User: The target is the outer membrane lipoprotein carrier protein LolA, from a Gammaproteobacteria bacterium.

Target sequence: MRIILLFISSFIWSQDLSDLLLKNQKFTTDIIIIDADSIVSKGSMSYVDGDFVYLTKHPSKQVLAGLKDKLFIQDDDFKQVMIYDDDDSFLIKKLLLNKYDYVELSCKSKCYKLDINDERISEAIIIFKNDLLYEMHIMDFQNNKFLINFENFLHESSNITYVPPDGYEIITND

Starting minibinder: NNSSSSYPFFYYFQMYLARKMINKVKEKGDSEKSRKKIRRLLKYLEYLEEKAREFLEEQEEEEEEQ

Backbone model:
């Protein structure tokens, strides 16, 4: 009986991370990545159920696409598309996949510390505001902290499509 | 080692993936095709490092001018 009442109390505060991630499986957003108060990347992302396209213009023009368990990395200056068989190597997607343990933190907004098993990450925090994906904080093992801001966030996206440009060199691990 | 400590997230991520690809190509064995691919990926890593260095130099110039 007491266990059932505790679950009811949990339900009242129960913007559980799983529920928040499920609400944010189809979106478009602008992305700004900040390192030590400097903007180090600016781009936009469309995301539908693990498929995505991330377009960046700063610091350079690139396309990252995750489709059909492949990661496509297009570099327009180098005229190359690298195709990787591991589409969860993109950290922003990895934090959205809910394949980790987590704890809720005491924040003004809903925020969670994620136990991500990744050689690049020593700490990861995901933050939601008004049920929308709002920020990610990532620390690497060299104590570099990256703040990822989601701006102009909308629960709308077209289907995700990607085709490598003609004339680019295609690199796979085949 | 110090040359890689402040690379922007975007270039750091791309370098990480390229190095991971090199390792996967090496695991498949040594061939003319794999050596050519590794040479291409090493050239790409040099390119990414140069772009990251250019970005950091641009940031330092902006800070001095501000």
């Amino acid at each position: 009986m007491r266990i059932i009442l505790l679950f009811i109390s949990s339900f009242i505060w129960s913007q559980d991370l799983s529920d928040l991630l499920l609400k944010n499986q189809k979106f478009t957003t602008d992305i700004i990545i900040i390192d030590a108060d400097s903007i180090v990347s600016k781009g936009s992302m469309s995301y539908v159920d693990g498929d995505f396209v991330y377009l960046t213009k700063h610091p350079s023009k690139q396309v990252l696409a995750g489709l059909k368990d492949k990661l496509f990395i297009q570099d327009d200056d180098f005229k190359q598309v690298m195709i990787y068989d591991d589409d969860d190597s993109f950290l922003i997607k990895k934090l959205l996949l809910n394949k980790y343990d987590y704890v809720e933190l005491s924040c003004k907004s809903k925020c969670y510390k994620l136990d991500i098993n990744d050689e690049r990450i020593s700490e990861a925090i995901i933050i939601f505001k008004n049920d929308l994906l709002y920020e990610m904080h990532i620390m690497d093992f060299q104590n570099n902290k990256f703040l990822i801001n989601f701006e102009n966030f909308l629960h709308e996206s077209s289907n995700i499509t990607y085709v490598p440009p003609d004339g680019y060199e295609i690199i796979t691990n085949d | 080692n110090n040359s890689s400590s402040s690379y922007p997230f975007f270039y750091y991520f791309q370098m990480y993936l390229a190095r991971k690809m090199i390792n996967k190509v090496k695991e498949k064995g040594d061939s003319e095709k794999s050596r050519k691919k590794i040479r291409r990926l090493l050239k790409y890593l040099e390119y990414l490092e140069e772009k990251a260095r250019e970005f950091l130099e641009e940031q330092e110039e902006e800070e001095e001018e501000q």

The structures and binding effects here are computed rather than measured, and could be mistaken.

The first design is F10Y/Y16G/R40E/Q59M. Binder F10 touches target T56, Q62 and L64, while binder Y16, R40 and Q59 bond with target E119, E169 and S38, respectively. What's the binding outcome?

Model: A predicted reduction, so the starting sequence remains the baseline. The mutant can't be placed reliably on the target, leaving no contacts to explain the loss.

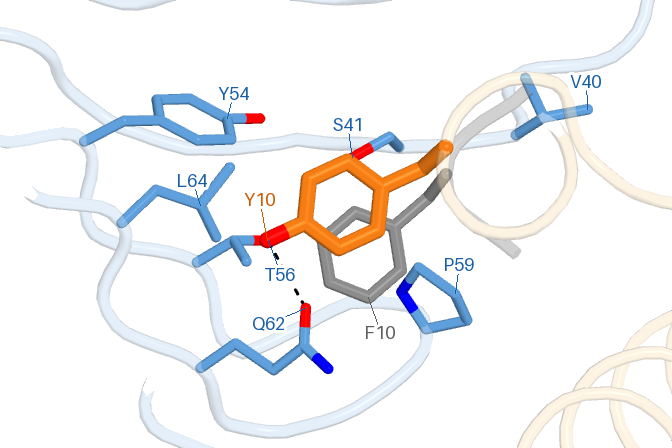
F10Y near target T56, Q62 and L64, with the old side chain gray, the new one orange and target residues blue. Here and below, any dashes link polar atoms that lie close in one sampled model; the text counts only contacts that most of the models share.

User: Binder Y7, in the opening loop, has no lasting contact, and F10 starts the first helix against target T56, Q62 and L64. What happens with Y7F/F10Q?

Model: Predicted binding improves, making this the baseline. F7 meets target N144 and F146 and makes a backbone hydrogen bond to D35. Q10 hydrogen-bonds to target T56 and Q62, so an amide may suit this polar patch, though either mutation could contribute.

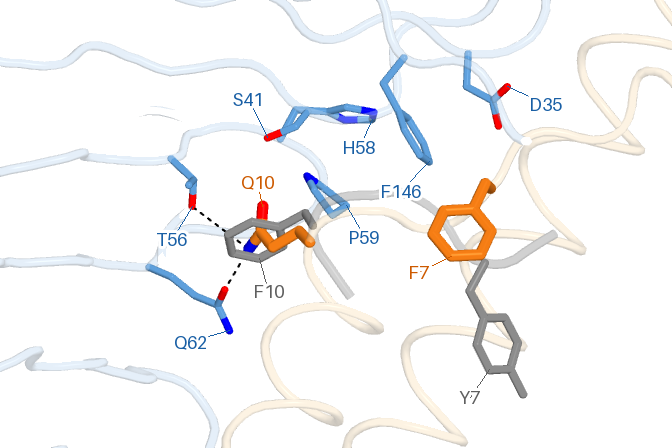
Y7F/F10Q with target D35, T56, Q62 and F146.

User: Binder Q14 hydrogen-bonds to target Q62, and Y47 to target D75. K43 grazes target F78, and E63 has no steady partner. Tighter or looser after Q14K/K43R/Y47F/E63R?

Model: Tighter, as modelled, and all four carry forward. K14 keeps the hydrogen bond and adds a salt bridge to target D75, while F47 rests against target D77 and F78. Neither arginine engages much. The charge pairing may help, but its effect isn't isolated.

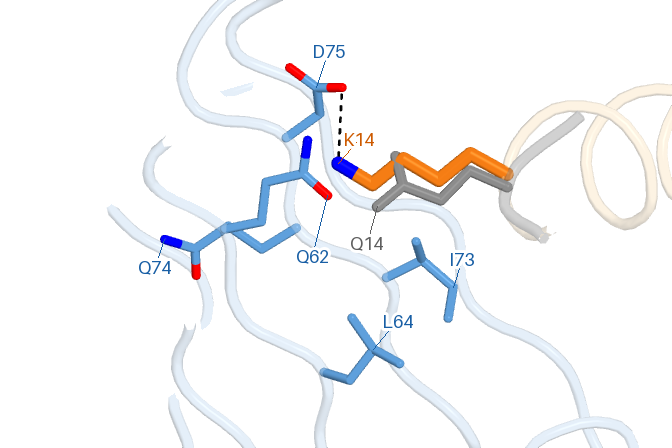
Q14K with target Q62, I73 and D75.

User: What's the outcome of K14W, replacing that lysine beside target Q62, I73 and D75?

Model: No meaningful predicted shift, so K14 stays. Tryptophan lies against target Q62, L64 and I73, perhaps making up for the lost polar bonds with nonpolar contact.

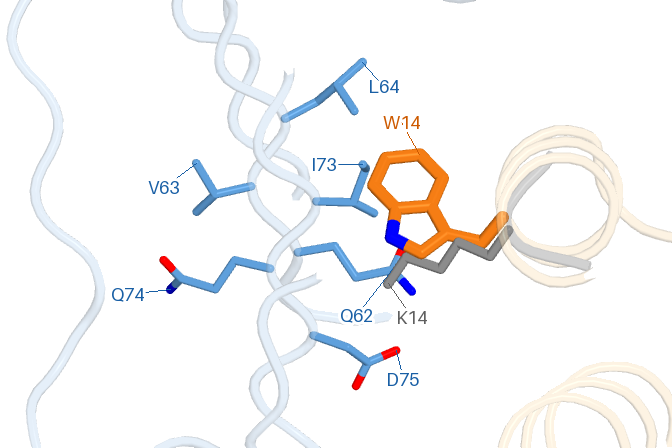
K14W with target Q62, L64, I73 and D75.

User: On the binder's second helix, K37 hydrogen-bonds to the backbone of target T172, and L41 touches target I171. What happens with K37M/L41M?

Model: Predicted binding weakens. M37 now touches target I171, and M41 meets target M82. Methionine can't donate lysine's hydrogen bond, which may be part of the cost.

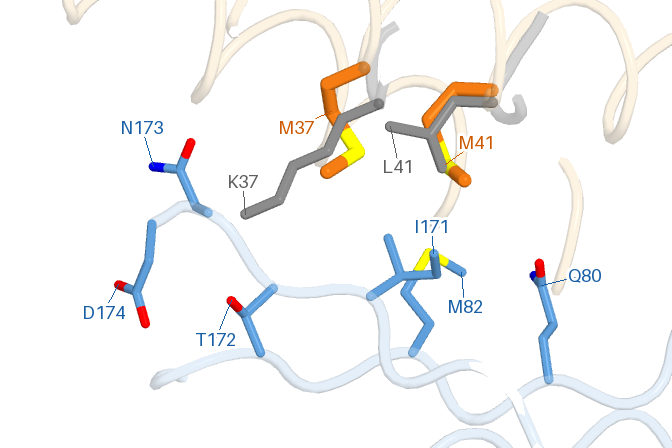
K37M/L41M with target M82, I171 and T172.

User: Binder A18 only brushes target M82 and Y84. Tighter or looser after A18L?

Model: Much looser, by prediction. Leucine reaches target M82, but binder L17 loses its backbone hydrogen bond to target Y84, and K20 its bonds to target D87 and S89. The extra bulk probably nudges this stretch of helix out of place.

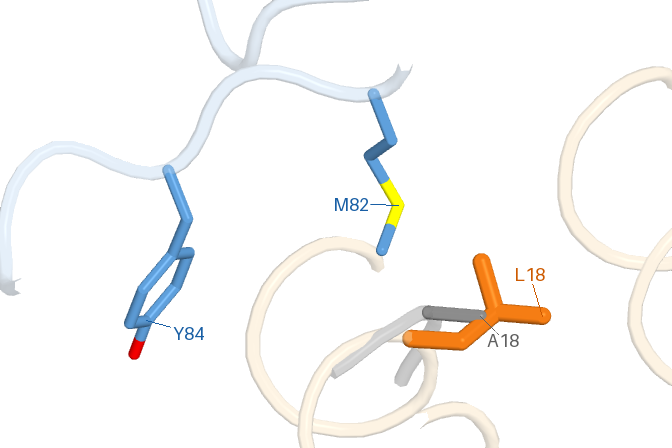
A18L with target M82 and Y84.

User: Binder F9 touches target I33 and F146; L17, target I73 and Y84; F55, target V40 and P59. Y44 hydrogen-bonds to target D75. What's the outcome of F9L/L17N/Y44H/F55M?

Model: A large predicted reduction. L9 keeps only target F146, and M55 disengages. N17 adds a hydrogen bond to target S89, and H44 bonds to target D75 and Q80. Lost hydrophobic contact plausibly outweighs these bonds, though no single mutation can be blamed.

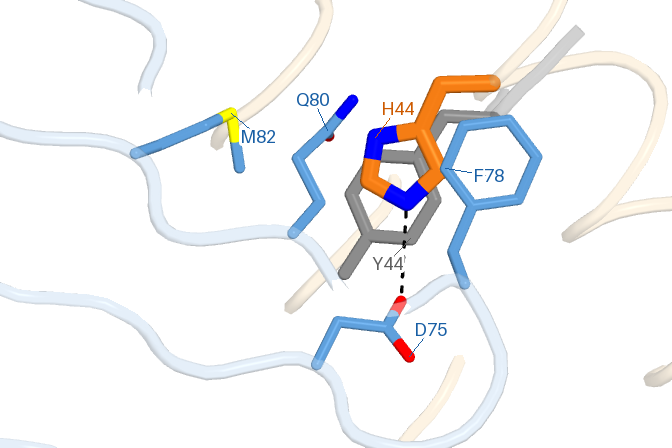
Y44H with target D75, F78, Q80 and M82.

User: Binder K51 is just within reach of target D77. What happens if we go with K51L?

Model: Binding is expected to weaken. Leucine finds no steady partner, and binder K14 loses its hydrogen bond to target Q62. Even a loosely placed positive charge may be useful near that aspartate.

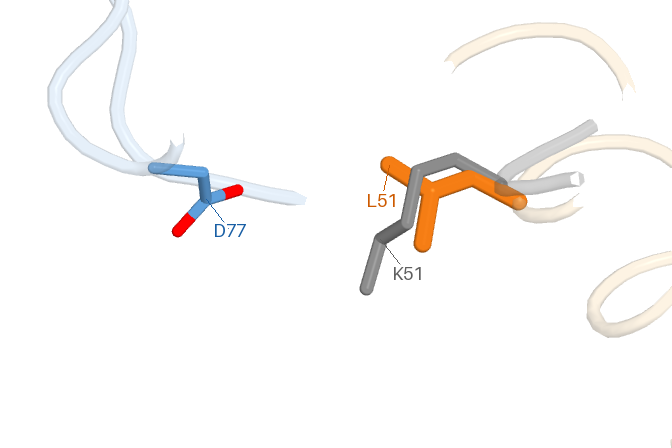
K51L with target D77.

User: Binder S4, Y16 and Y44 hydrogen-bond to target N144, E119 and D75, respectively, and R43 grazes target F78. Tighter or looser after S4T/Y16A/R43A/Y44F?

Model: Looser in the prediction. T4 and A16 lose touch, while A43 remains marginal. F44 still lies against target D75, F78 and M82, but lacks the hydroxyl for hydrogen bonding. Any of these losses could matter.

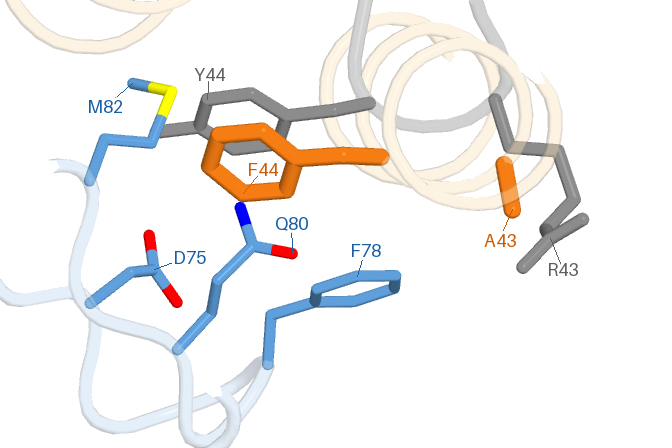
R43A/Y44F with target D75, F78 and M82.

User: Binder F13 sits against target L64, S89 and F90, and L17 against target I73 and Y84. What's the outcome of F13L/L17E?

Model: A computed reduction. L13 loses target S89, while E17 hydrogen-bonds to it but gives up the backbone bond to target Y84. Removing a ring and adding a charge may both suit this largely hydrophobic surface poorly.

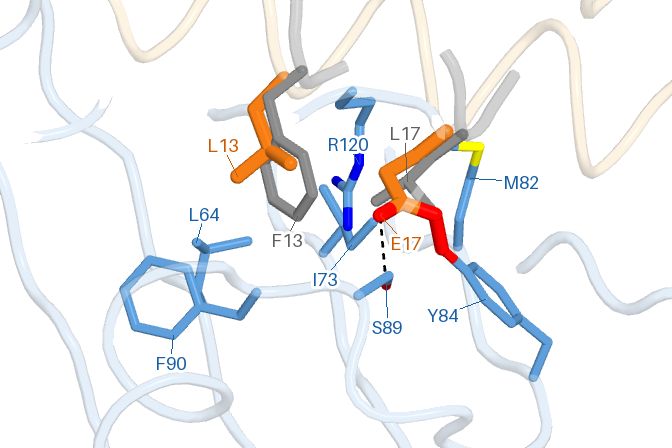
F13L/L17E with target L64, I73, Y84, S89 and F90.

User: Binder L17 shares target Y84 with M21, which also touches target I171, T172 and N173. What happens with L17I/M21E?

Model: Modelled binding gets weaker. I17 touches target L71, I73 and Y84 without the backbone bond, and E21 keeps only target Y84. Losing methionine's reach to the target's tail may contribute.

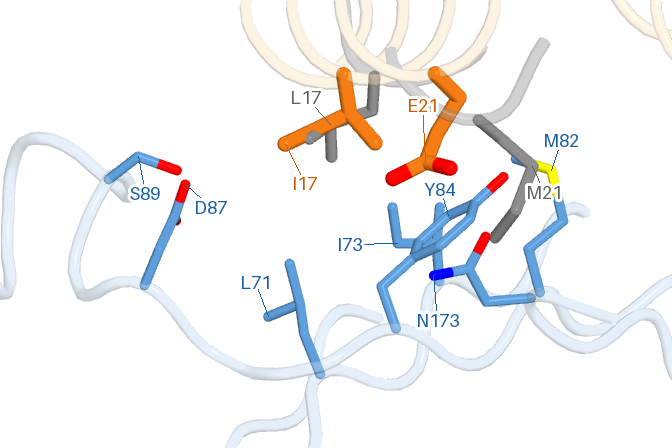
L17I/M21E with target L71, I73, Y84 and N173.

User: Tighter or looser after M21I alone, at that spot between target Y84 and the tail?

Model: Neither, really, in the prediction, so M21 stays. Isoleucine touches target M82, Y84 and N173, suggesting another hydrophobic residue can serve. Binder L17 loses its backbone bond here too, so that bond seems dispensable.

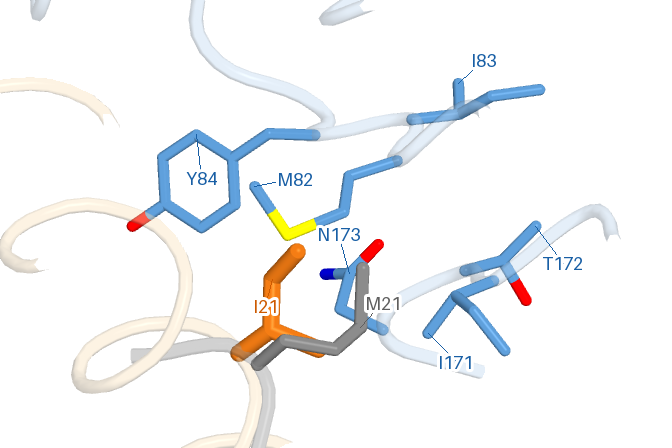
M21I with target M82, Y84, I171 and N173.

User: Binder F13 touches target L64, S89 and F90, and K20 bonds to target D87 and S89. K37 bonds to target T172, and R43 skims target F78. What's the outcome of F13Y/K20Q/K37M/R43S?

Model: A large drop in predicted binding. Y13 hydrogen-bonds to the target backbone at S89 and F90, and M37 touches target I171, but Q20 and S43 hardly reach the surface. Losing both lysines' bonds may outweigh anything the hydroxyl offers.

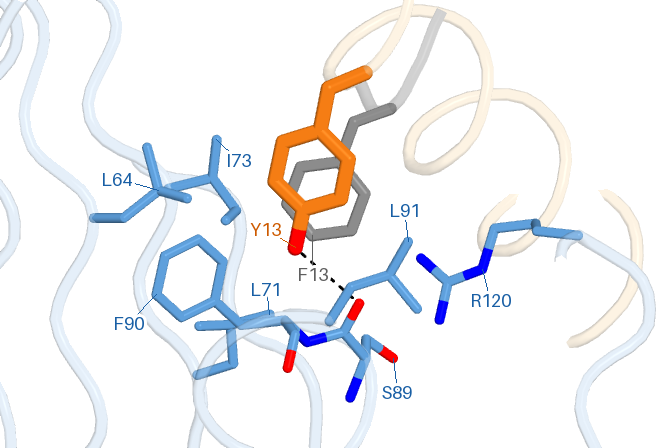
F13Y with target L64, S89 and F90.

User: Binder P8, in the opening loop, has no stable contact in the baseline. What happens with P8F?

Model: Predicted binding improves, and this becomes the baseline. F8 nestles among target I33, L91, I138, F146 and I148, while binder F9 moves to target P59. Filling that hydrophobic pocket is the likely gain, though removing proline may also free the loop.

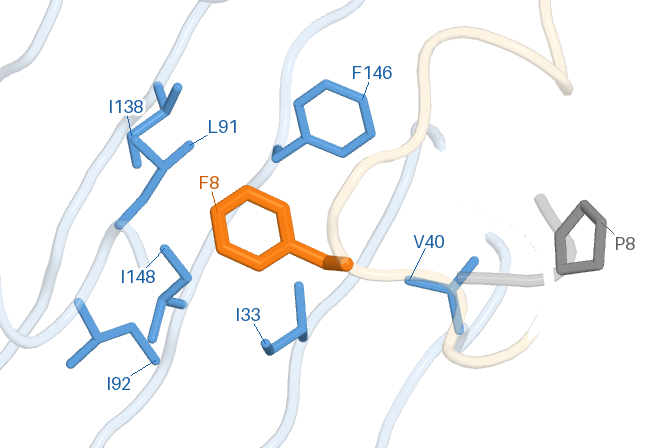
P8F, with the old binder laid onto the new pose, among target I33, L91, I138, F146 and I148.

User: Binder Q10 now hydrogen-bonds to target S60 and touches P59 and Q62. Tighter or looser after the reversion Q10F?

Model: Looser, as computed. The ring touches target T56, P59 and Q62, but binder positions 10 and 11 both lose their bonds to target S60. This supports the idea that the patch prefers a polar partner.

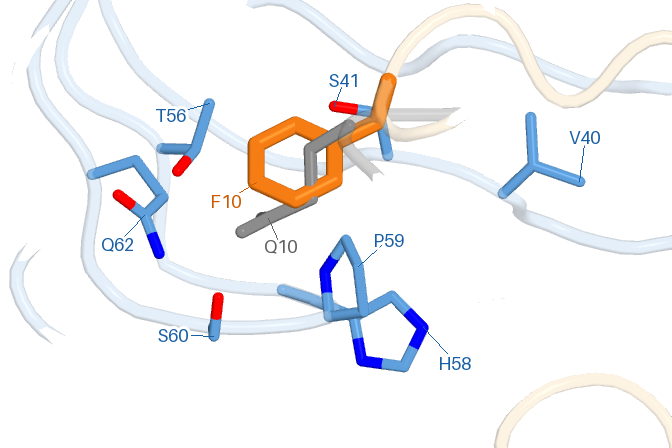
Q10F with target T56, P59, S60 and Q62.

User: Binder F13 touches target L64 and S89, and K14 bonds to target Q62 and D75. R43 grazes target F78, and Q59 has no steady partner. What's the outcome of F13Y/K14F/R43K/Q59L?

Model: A large predicted reduction. The binder shifts: Y13 bonds to target Q62, F14 moves to target M82, K43 meets target F78, and L59 brushes target I39. Binder F8 loses target I33 and L91. The neighboring aromatic mutations may not fit together in the earlier pose.

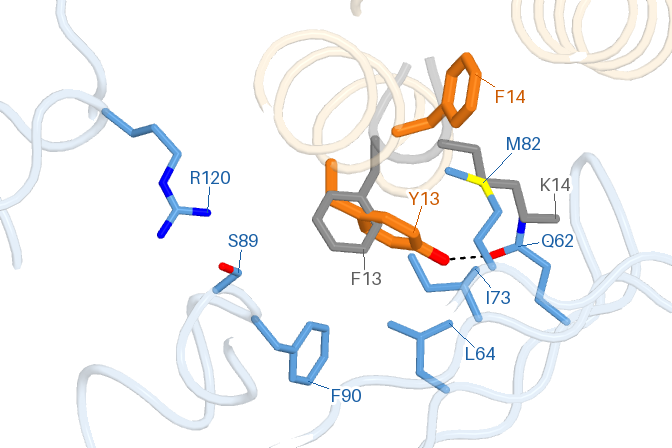
F13Y/K14F with target Q62, L64, I73 and M82.

User: Binder F7 leans on target R120, F8 fills the pocket, K14 pairs with target D75, and R43 skims target F78. What happens with F7Y/F8M/K14L/R43K?

Model: Predicted binding is roughly unchanged, and the baseline stands. Y7 and K43 behave like their predecessors, L14 touches target Q62, and M8 keeps the pocket contacts except target L91. Flexible, nonpolar methionine seems a workable substitute, though opposing effects could be cancelling.

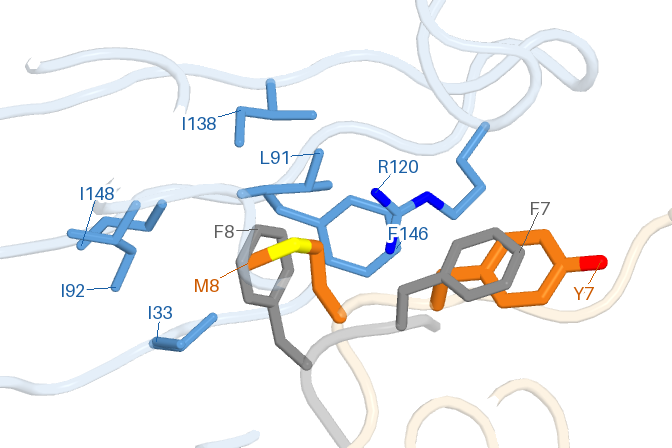
F7Y/F8M with target I33, R120, I138, F146 and I148.

User: Tighter or looser after F13I, replacing the ring against target L64 and S89?

Model: Looser, by prediction. I13 makes no lasting contact, probably because the shorter, branched side chain can't reach as far as phenylalanine.

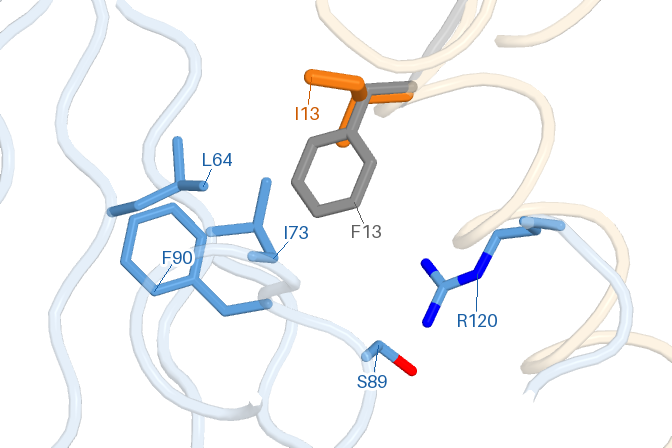
F13I with target L64, S89 and F90.

User: N1, at the binder's tip, has no steady contact. What's the outcome of N1S?

Model: No meaningful shift is predicted, so N1 stays. Serine doesn't engage the target either, as expected for a position outside the interface.

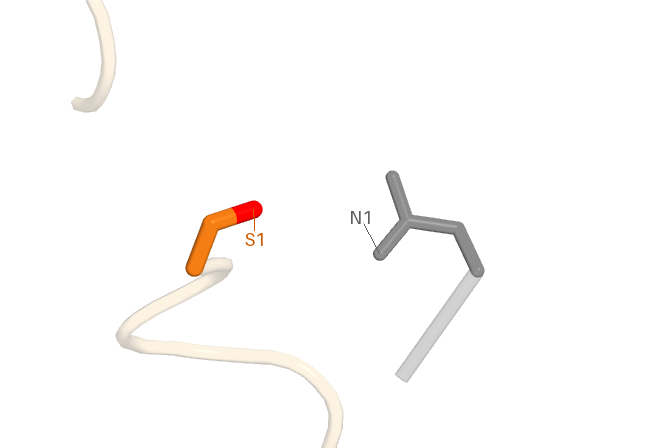
N1S, with the old binder laid onto the new pose and no target residue close enough to draw.

User: Which design is best overall?

Model: The one carrying Y7F/P8F/F10Q/Q14K/K43R/Y47F/E63R. It is predicted to bind far better than the start, with a confidently modelled interface.

Final sequence: NNSSSSFFFQYYFKMYLARKMINKVKEKGDSEKSRKKIRRLLRYLEFLEEKAREFLEEQEEEREEQ

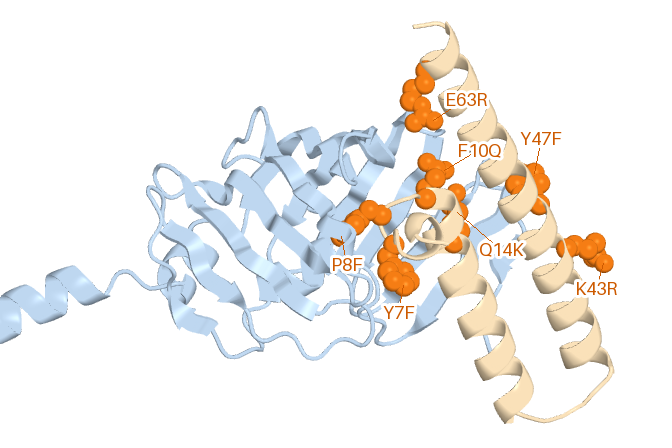
The final complex, target pale blue and binder pale orange, with side chains that differ from the start as orange spheres.

User: What does this target want from a binder?

Model: The predictions favor a large hydrophobic residue at binder position 8, in the pocket around target I33 and F146, glutamine at 10 beside target S60 and Q62, and phenylalanine at 13 against target L64. They also favor a small residue at 18 and lysine at 51, near target D77. Single mutations support each of these.

Less certainly, the combined mutations point to hydrophobic residues at binder positions 17 and 21 around target Y84, lysines at 20 and 37 for target D87 and T172, and tyrosines at 16 and 44 for target E119 and D75. Position 14 is more forgiving, accepting lysine or tryptophan.

The predictions argue against crowding position 18, removing the ring at 13, and probably placing acids at 17 or 21. New hydrogen bonds alone aren't enough, since several designs gain them while giving up existing contacts and are predicted to bind more weakly.